The target is co-chaperonin GroES from Elemovirus.

Target sequence: MKVVLSNILVKEIKEDVKTSSGLYLGDGQDIKFHRGEVIEIGENVDKVNVGETIWFDRHRTYPINYQGIEYLIMGYENVVIVE

Starting minibinder sequence: SSGRSLREAMRELVRLLRERRRDRRAVRRAVRNMVRAYRRDRDPDERFEAARLLMRVVGKRDAGIIMMFAANGDVRGAERVVEAVLSQ

Predicted starting complex, target first:
Amino acid sequence: MKVVLSNILVKEIKEDVKTSSGLYLGDGQDIKFHRGEVIEIGENVDKVNVGETIWFDRHRTYPINYQGIEYLIMGYENVVIVE
Amino acid sequence: SSGRSLREAMRELVRLLRERRRDRRAVRRAVRNMVRAYRRDRDPDERFEAARLLMRVVGKRDAGIIMMFAANGDVRGAERVVEAVLSQ
């Protein structure tokens, strides 16, 4: 599978989110916290590399099943921070 | 003041974090300024650099959470996490 333009393919990491102090942020928030591993990048992506862990905005992301595994396709502009 | 760049706003917040400043008013103002600057500055290069500066002082987990709050305009959420970091 080839990802094109400024898109990225991400495998979402669905672990609960806590601060280093243990503050639990997984429930009761207006916003959702989304992390994922970058699986593929399009040819125009220059700030994000395959294998990196990212935090991203879930809006305008699209689920795709490939060989029995669910991934997300998104524009790389959805990336908020690269670990 | 008004019009402060995202990089400048983040550097001020990072300074307070490095100094372990617990002045609640100063910390909340720095967080508010950073979130406003983040929302205003849509340049990915500036956003990635600001996040990198923060990550160096609070680590990847807390930086991720703070920046997700900033991306959503949630000043109070960001303040809560920064205050929690300063309480460690």
């Amino acid at each position: 599978m080839k990802v094109v333009l400024s898109n990225i393919l991400v495998k979402e990491i669905k672990e609960d989110v806590k601060t280093s102090s243990g503050l639990y942020l997984g429930d009761g928030q207006d916003i959702k916290f989304h992390r994922g591993e970058v699986i593929e990048i399009g040819e125009n992506v220059d700030k994000v590399n395959v294998g990196e862990t990212i935090w991203f905005d879930r809006h305008r992301t699209y689920p795709i099943n490939y060989q029995g595994i669910e991934y997300l396709i998104m524009g790389y502009e959805n990336v908020v921070i690269v670990e | 003041s008004s019009g402060r760049s995202l990089r400048e706003a983040m550097r001020e917040l990072v300074r307070l974090l490095r100094e372990r400043r617990r002045d609640r008013r100063a910390v909340r103002r720095a967080v508010r300024n950073m979130v406003r600057a983040y929302r205003r500055d849509r340049d990915p290069d500036e956003r990635f650099e600001a996040a990198r500066l923060l990550m160096r002082v609070v680590g990847k987990r807390d930086a991720g959470i703070i920046m997700m709050f900033a991306a959503n305009g949630d000043v109070r959420g960001a303040e809560r996490v920064v205050e929690a970091v300063l309480s460690q």

Binding has not been measured, and all structures and outcomes described here are computational predictions.

## Step 1: D45M and R61S

Next to the running best, initially the starting design, the D45M/R61S variant is predicted to bind far worse. Methionine cannot keep the salt bridge from binder Asp45 to target Lys47, and serine offers less surface than binder Arg61, which lies against target Lys18, Thr19 and Trp55. Either loss could matter, but the variant cannot be placed reliably.

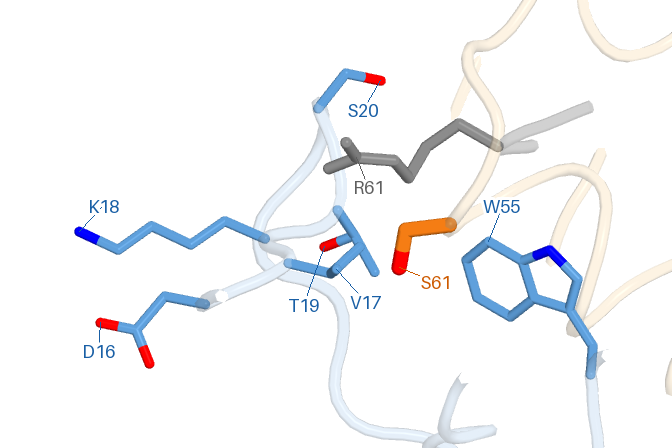
R61S, with the old side chain in gray, the new one in orange and target residues, including Lys18, Thr19 and Trp55, in blue. Dashes in these pictures mark polar contacts in a single prediction; only those that persist from model to model count as bonds in the text.

## Step 2: D45L and I65M

The modelled interface after D45L and I65M is plausibly about as stable as before, and neither is adopted. Binder Leu45 only grazes target Lys47, while Met65 keeps the isoleucine's contacts, including target Leu25, Phe33 and Trp55, and adds Lys18. The salt bridge may be dispensable, or the methionine may offset its loss.

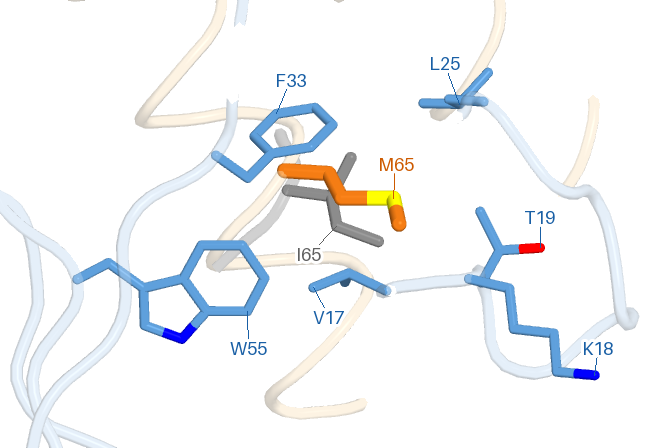
I65M among target Val17, Lys18, Thr19, Leu25, Phe33 and Trp55.

## Step 3: A51S and I65K

With A51S and I65K in place, predicted engagement of the target is far worse than by the running best. Binder Ala51 originally rests on target Ile81, and Ile65 occupies a largely hydrophobic patch. A hydroxyl and a charge probably suit these surfaces poorly, although the new contacts are uncertain.

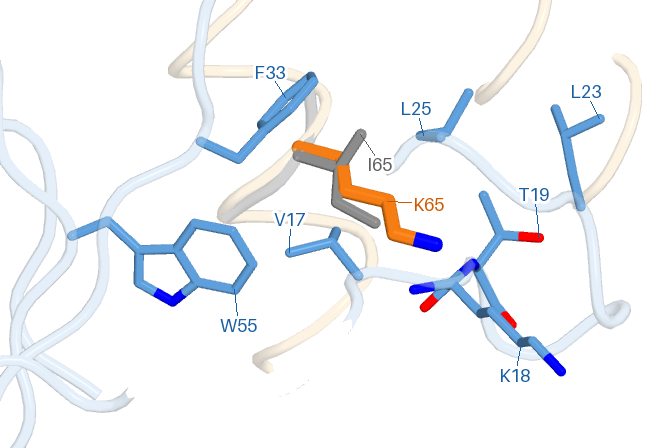
I65K overlaid on the earlier pose, near target Leu25, Phe33 and Trp55.

## Step 4: F48Y, V81A and Q88G

The prediction marks F48Y/V81A/Q88G as probably a far worse binder, with no dependable binding geometry. Binder Phe48 gains a hydroxyl near target Lys47 and Val79, while binder Val81 and Gln88 lose side-chain atoms beside target Thr19 and Ser21, respectively. These effects cannot be separated.

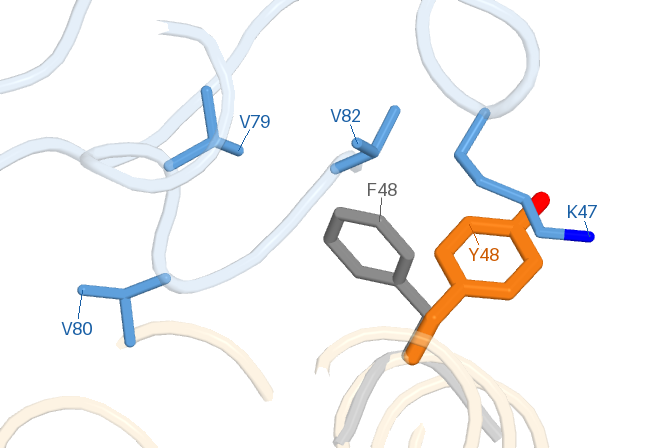
F48Y beside target Lys47, Val79, Val80 and Val82.

## Step 5: V81L and A84N

Compared with the running best, the V81L/A84N variant is expected to bind about equally well. Binder Leu81 meets target Thr19 as valine does, and Asn84, like alanine, hardly reaches target Ser21. The similar contacts fit a neutral result, and the starting design stays.

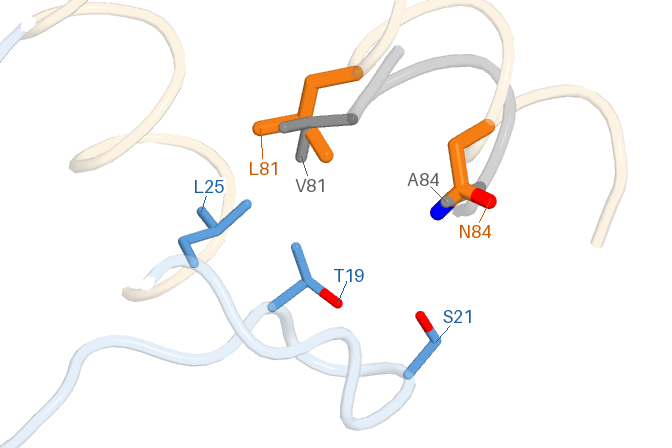
V81L and A84N near target Thr19, Ser21 and Leu25.

## Step 6: F48Q, R80W and Q88Y

After F48Q, R80W and Q88Y, the computed interface is plausibly far less stable. A polar amide replaces the binder ring that covers target Lys47 and Val79, and bulky aromatics replace binder Arg80, at the fringe of target Leu25, and Gln88, against target Ser21. Lost hydrophobic packing is one possible cause, but the variant's placement is unresolved.

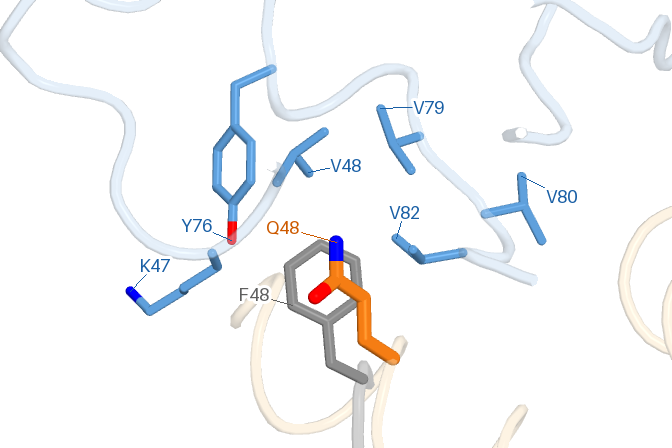
F48Q near target Lys47, Tyr76 and Val79.

## Step 7: K60R and D62S

With K60R and D62S, the target is predicted to be engaged far less well. In the running best, binder Lys60 touches target Glu83, and Asp62 hydrogen-bonds to the backbone and side chain of target Ser20. Serine may be too short to keep those bonds, though no reliable model confirms this or excludes an effect of arginine.

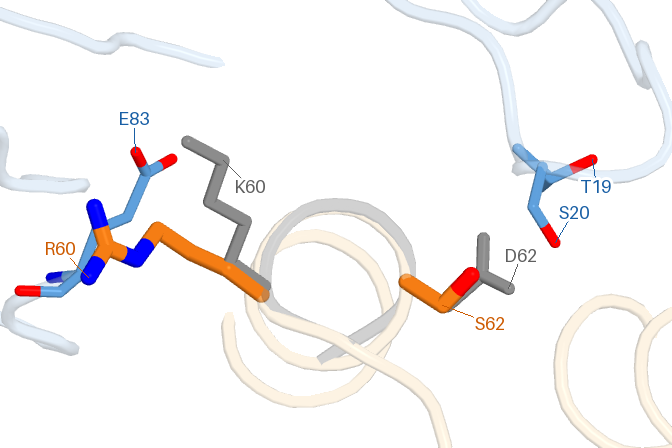
K60R and D62S overlaid on the earlier pose, with target Thr19, Ser20 and Glu83.

## Step 8: F48L, G64I and D74S

By prediction, F48L/G64I/D74S is probably a far better binder. In binder helix 4, Ile64 packs against target Trp55 and Ile81, which glycine scarcely reaches, suggesting that a hydrophobic gap is filled. Binder Leu48, in helix 3, keeps target Val79 and trades Lys47 for Tyr76, while loop residue Ser74 gains a hydrogen bond to target Gln29.

Elsewhere, binder Pro44 meets target Glu77, and binder Asp45 hydrogen-bonds to target Tyr76 while touching Lys47 without the salt bridge. No substitution can be credited alone, and all three pass into the new running best.

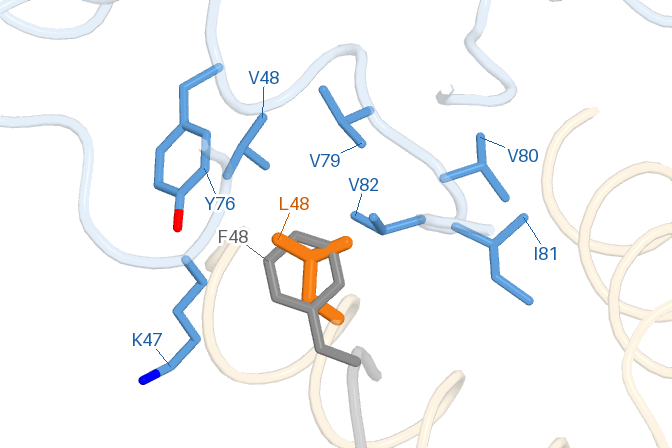
F48L among target Lys47, Tyr76, Val79 and Ile81.

## Step 9: P44R and D62I

Next to the new running best, the P44R/D62I variant is predicted to bind far worse, in an uncertain orientation. Binder Pro44 sits against target Tyr76 and Glu77 at the start of helix 3, where a long arginine may fit badly. Binder Asp62 now lacks a steady partner, so contacts do not explain any part played by D62I.

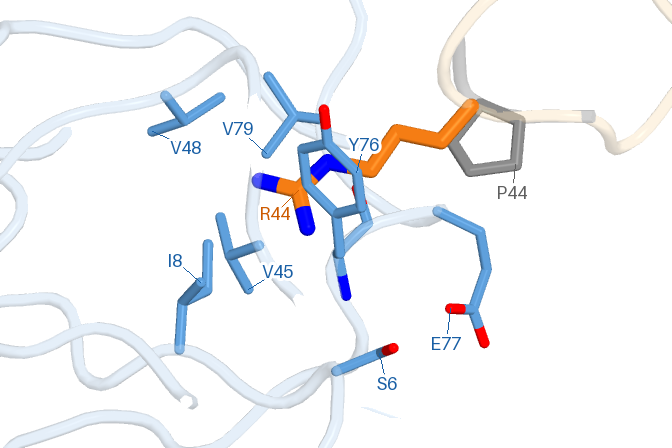
P44R overlaid on the earlier pose, near target Tyr76, Glu77 and Val79.

## Step 10: Y38L and R47L

The modelled interface after Y38L and R47L is plausibly far less stable. Binder Leu47 packs more closely on target Val80 than arginine does, but Leu38 loses the tyrosine's faint contact with target Val79 and Val80. The binder shifts, separating its Pro44 from target Tyr76 and Glu77 and breaking its Asp45 hydrogen bond. New contacts with target Ser20 and Ile81 apparently fail to compensate.

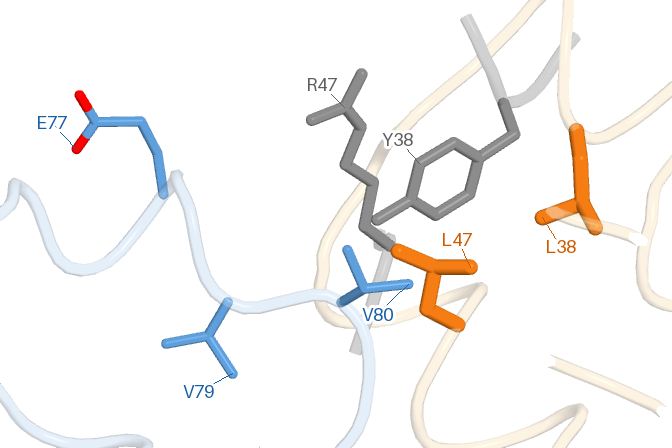
R47L and Y38L beside target Glu77, Val79 and Val80.

## Step 11: R47L, M68H and V81I

With R47L, M68H and V81I in place, computed engagement is far worse, and the complex is poorly defined. Binder Met68 lies against target Phe33, Trp55 and Val80, a nonpolar site that may disfavor the more polar, rigid histidine. However, R47L also features in the preceding loss, and V81I alters a contact with target Tyr24.

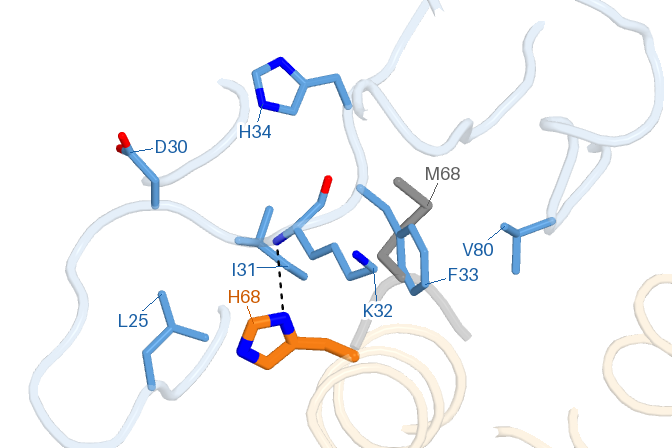
M68H near target Ile31, Phe33 and Val80.

## Step 12: L48I and A51V

The calculation identifies L48I/A51V as probably a far worse binder. Binder Leu48 fits against target Tyr76 and Val79, and Ala51 against target Ile81. Both replacements remain hydrophobic but branch close to the backbone, which could crowd the interface or weaken helix 3. No trustworthy geometry emerges to test this.

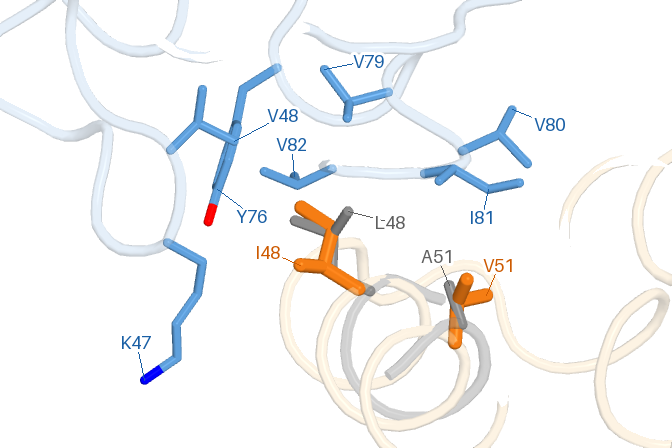
L48I and A51V beside target Tyr76, Val79 and Ile81.

## Step 13: D62I, A63V and G77K

Relative to the running best, the D62I/A63V/G77K variant is expected to bind far worse and has no clear placement. Binder Asp62 and Gly77 make no persistent target contact, and Ala63 only brushes target Ile81, so the contacts leave this result unexplained.

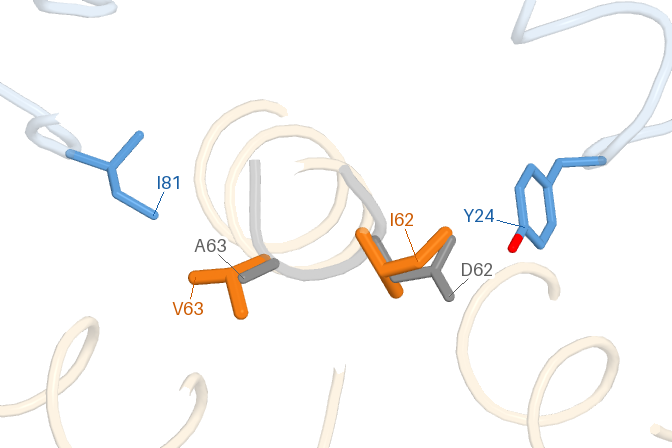
D62I and A63V overlaid on the earlier pose, with target Tyr24 and Ile81.

## Step 14: D45E and Q88E

After D45E and Q88E, the predicted interface is plausibly less stable. Binder Glu45 still touches target Lys47 but loses the hydrogen bond to Tyr76 and approaches the like-charged Asp46. Binder Leu48 also parts from target Tyr76. Since binder residue 88 has no steady contact in either form, the longer acid at 45 is the likelier cause.

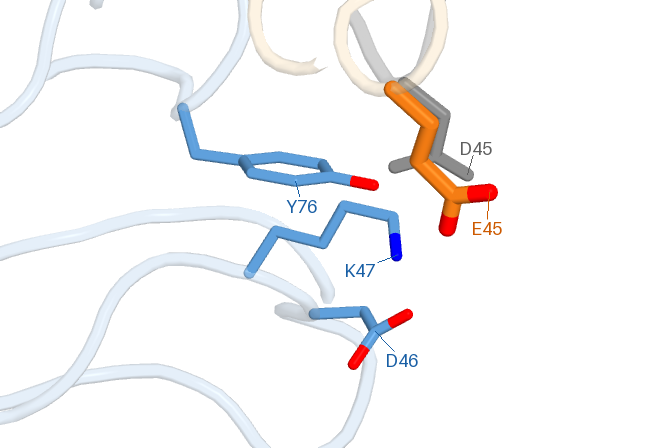
D45E beside target Asp46, Lys47 and Tyr76.

## Step 15: L48A and F69M

With L48A and F69M, modelled engagement is far worse than by the running best. Alanine probably cannot span the space that binder Leu48 fills against target Tyr76 and Val79. Methionine meanwhile replaces a ring resting on target Gln29, Ile31 and Phe33, and the uncertain structure does not distinguish the two effects.

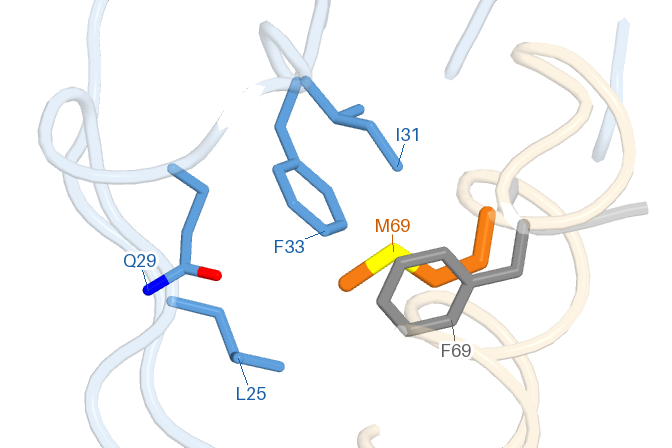
F69M near target Leu25, Gln29, Ile31 and Phe33.

## Step 16: F69A and N72Q

The prediction marks F69A/N72Q as probably a better binder, and both substitutions are carried forward. Binder Ala69 gives up the ring's packing and only skims target Ile31. Binder Gln72 keeps the asparagine's contact with Ile31 and also reaches target Lys32, hydrogen-bonding to its backbone. Binder Ser74 and Leu48 gain contacts with target Ile31 and Lys47, respectively. Removing the ring may help the longer amide approach this target loop, but neither substitution is tested alone.

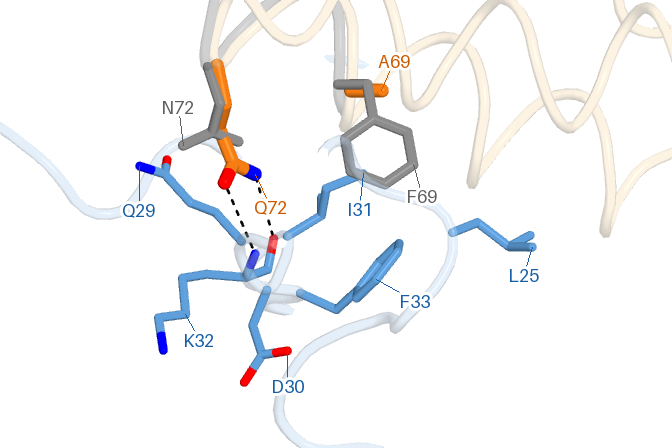
F69A and N72Q along target Gln29, Ile31, Lys32 and Phe33.

## Step 17: M67D and S74Q

Next to the running best, the M67D/S74Q variant is predicted to bind far worse, without a convincing docked position. Aspartate puts a charge where binder Met67 borders the hydrophobic target residues Val80 and Ile81, and glutamine adds bulk where binder Ser74 meets target Ile31. Either could be disruptive.

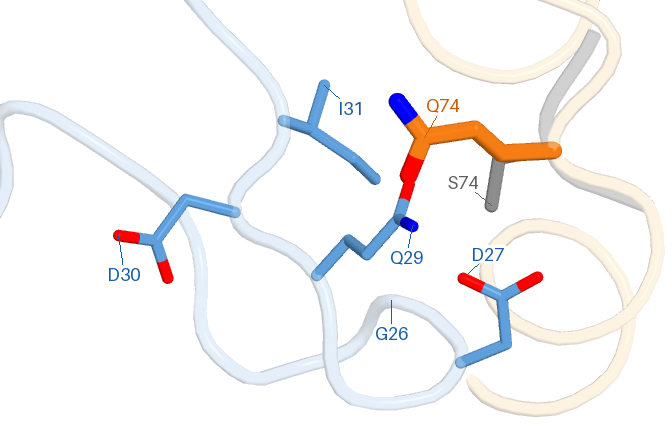
S74Q overlaid on the earlier pose, near target Gln29, Asp30 and Ile31.

## Step 18: D41E and M55K

The computed interface after D41E and M55K is plausibly more stable, and both are retained. Whereas binder Met55 leans on target Ile81, Lys55 lies along Glu83 and hydrogen-bonds to the backbone of target Val82 and Glu83. Its amino group probably suits this acidic chain end. Binder residue 41 has no steady target contact before or after, although an indirect contribution is possible. A close approach of like charges, binder Arg42 and target Arg60, also disappears, as does the contact of binder Leu48 with target Lys47.

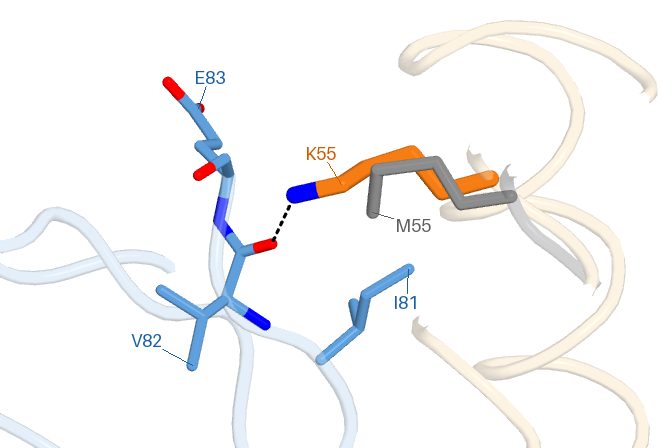
M55K beside target Ile81, Val82 and Glu83.

## Final design and target preferences

The best design overall comes from step 18 and is predicted to bind far better than the start. It carries D41E, F48L, M55K, G64I, F69A, N72Q and D74S.

Final sequence: SSGRSLREAMRELVRLLRERRRDRRAVRRAVRNMVRAYRRERDPDERLEAARLLKRVVGKRDAIIIMMAAAQGSVRGAERVVEAVLSQ

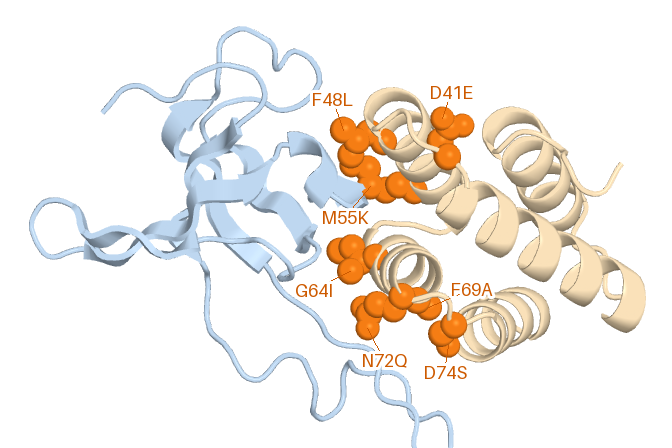
The final complex, with the target in pale blue, the binder in pale orange and side chains that differ from the start as orange spheres.

The predictions favor a closely fitted hydrophobic face on binder helices 3 and 4. Binder Pro44, Leu48 and a small Ala51 cover target Tyr76, Glu77, Val79 and Ile81, while binder Ile64, Ile65 and Met68 together cover target Phe33, Trp55, Val80 and Ile81.

Around this face, they favor polar side chains of suitable length. A short Asp45 on the binder hydrogen-bonds to target Tyr76, and the longer Arg47, Lys55, Gln72 and Arg80 reach the target backbone at Glu77, Val82/Glu83, Lys32 and Tyr24, respectively. A large residue at binder position 69 appears unnecessary alongside Gln72.

Disfavored variants put polar or charged groups at binder positions 48, 51, 65, 67 or 68, add branching near the backbone at 48 and 51, shorten Leu48, lengthen Asp45, or replace Pro44 or Arg47. Because every step combines substitutions, these preferences for individual positions remain inferences.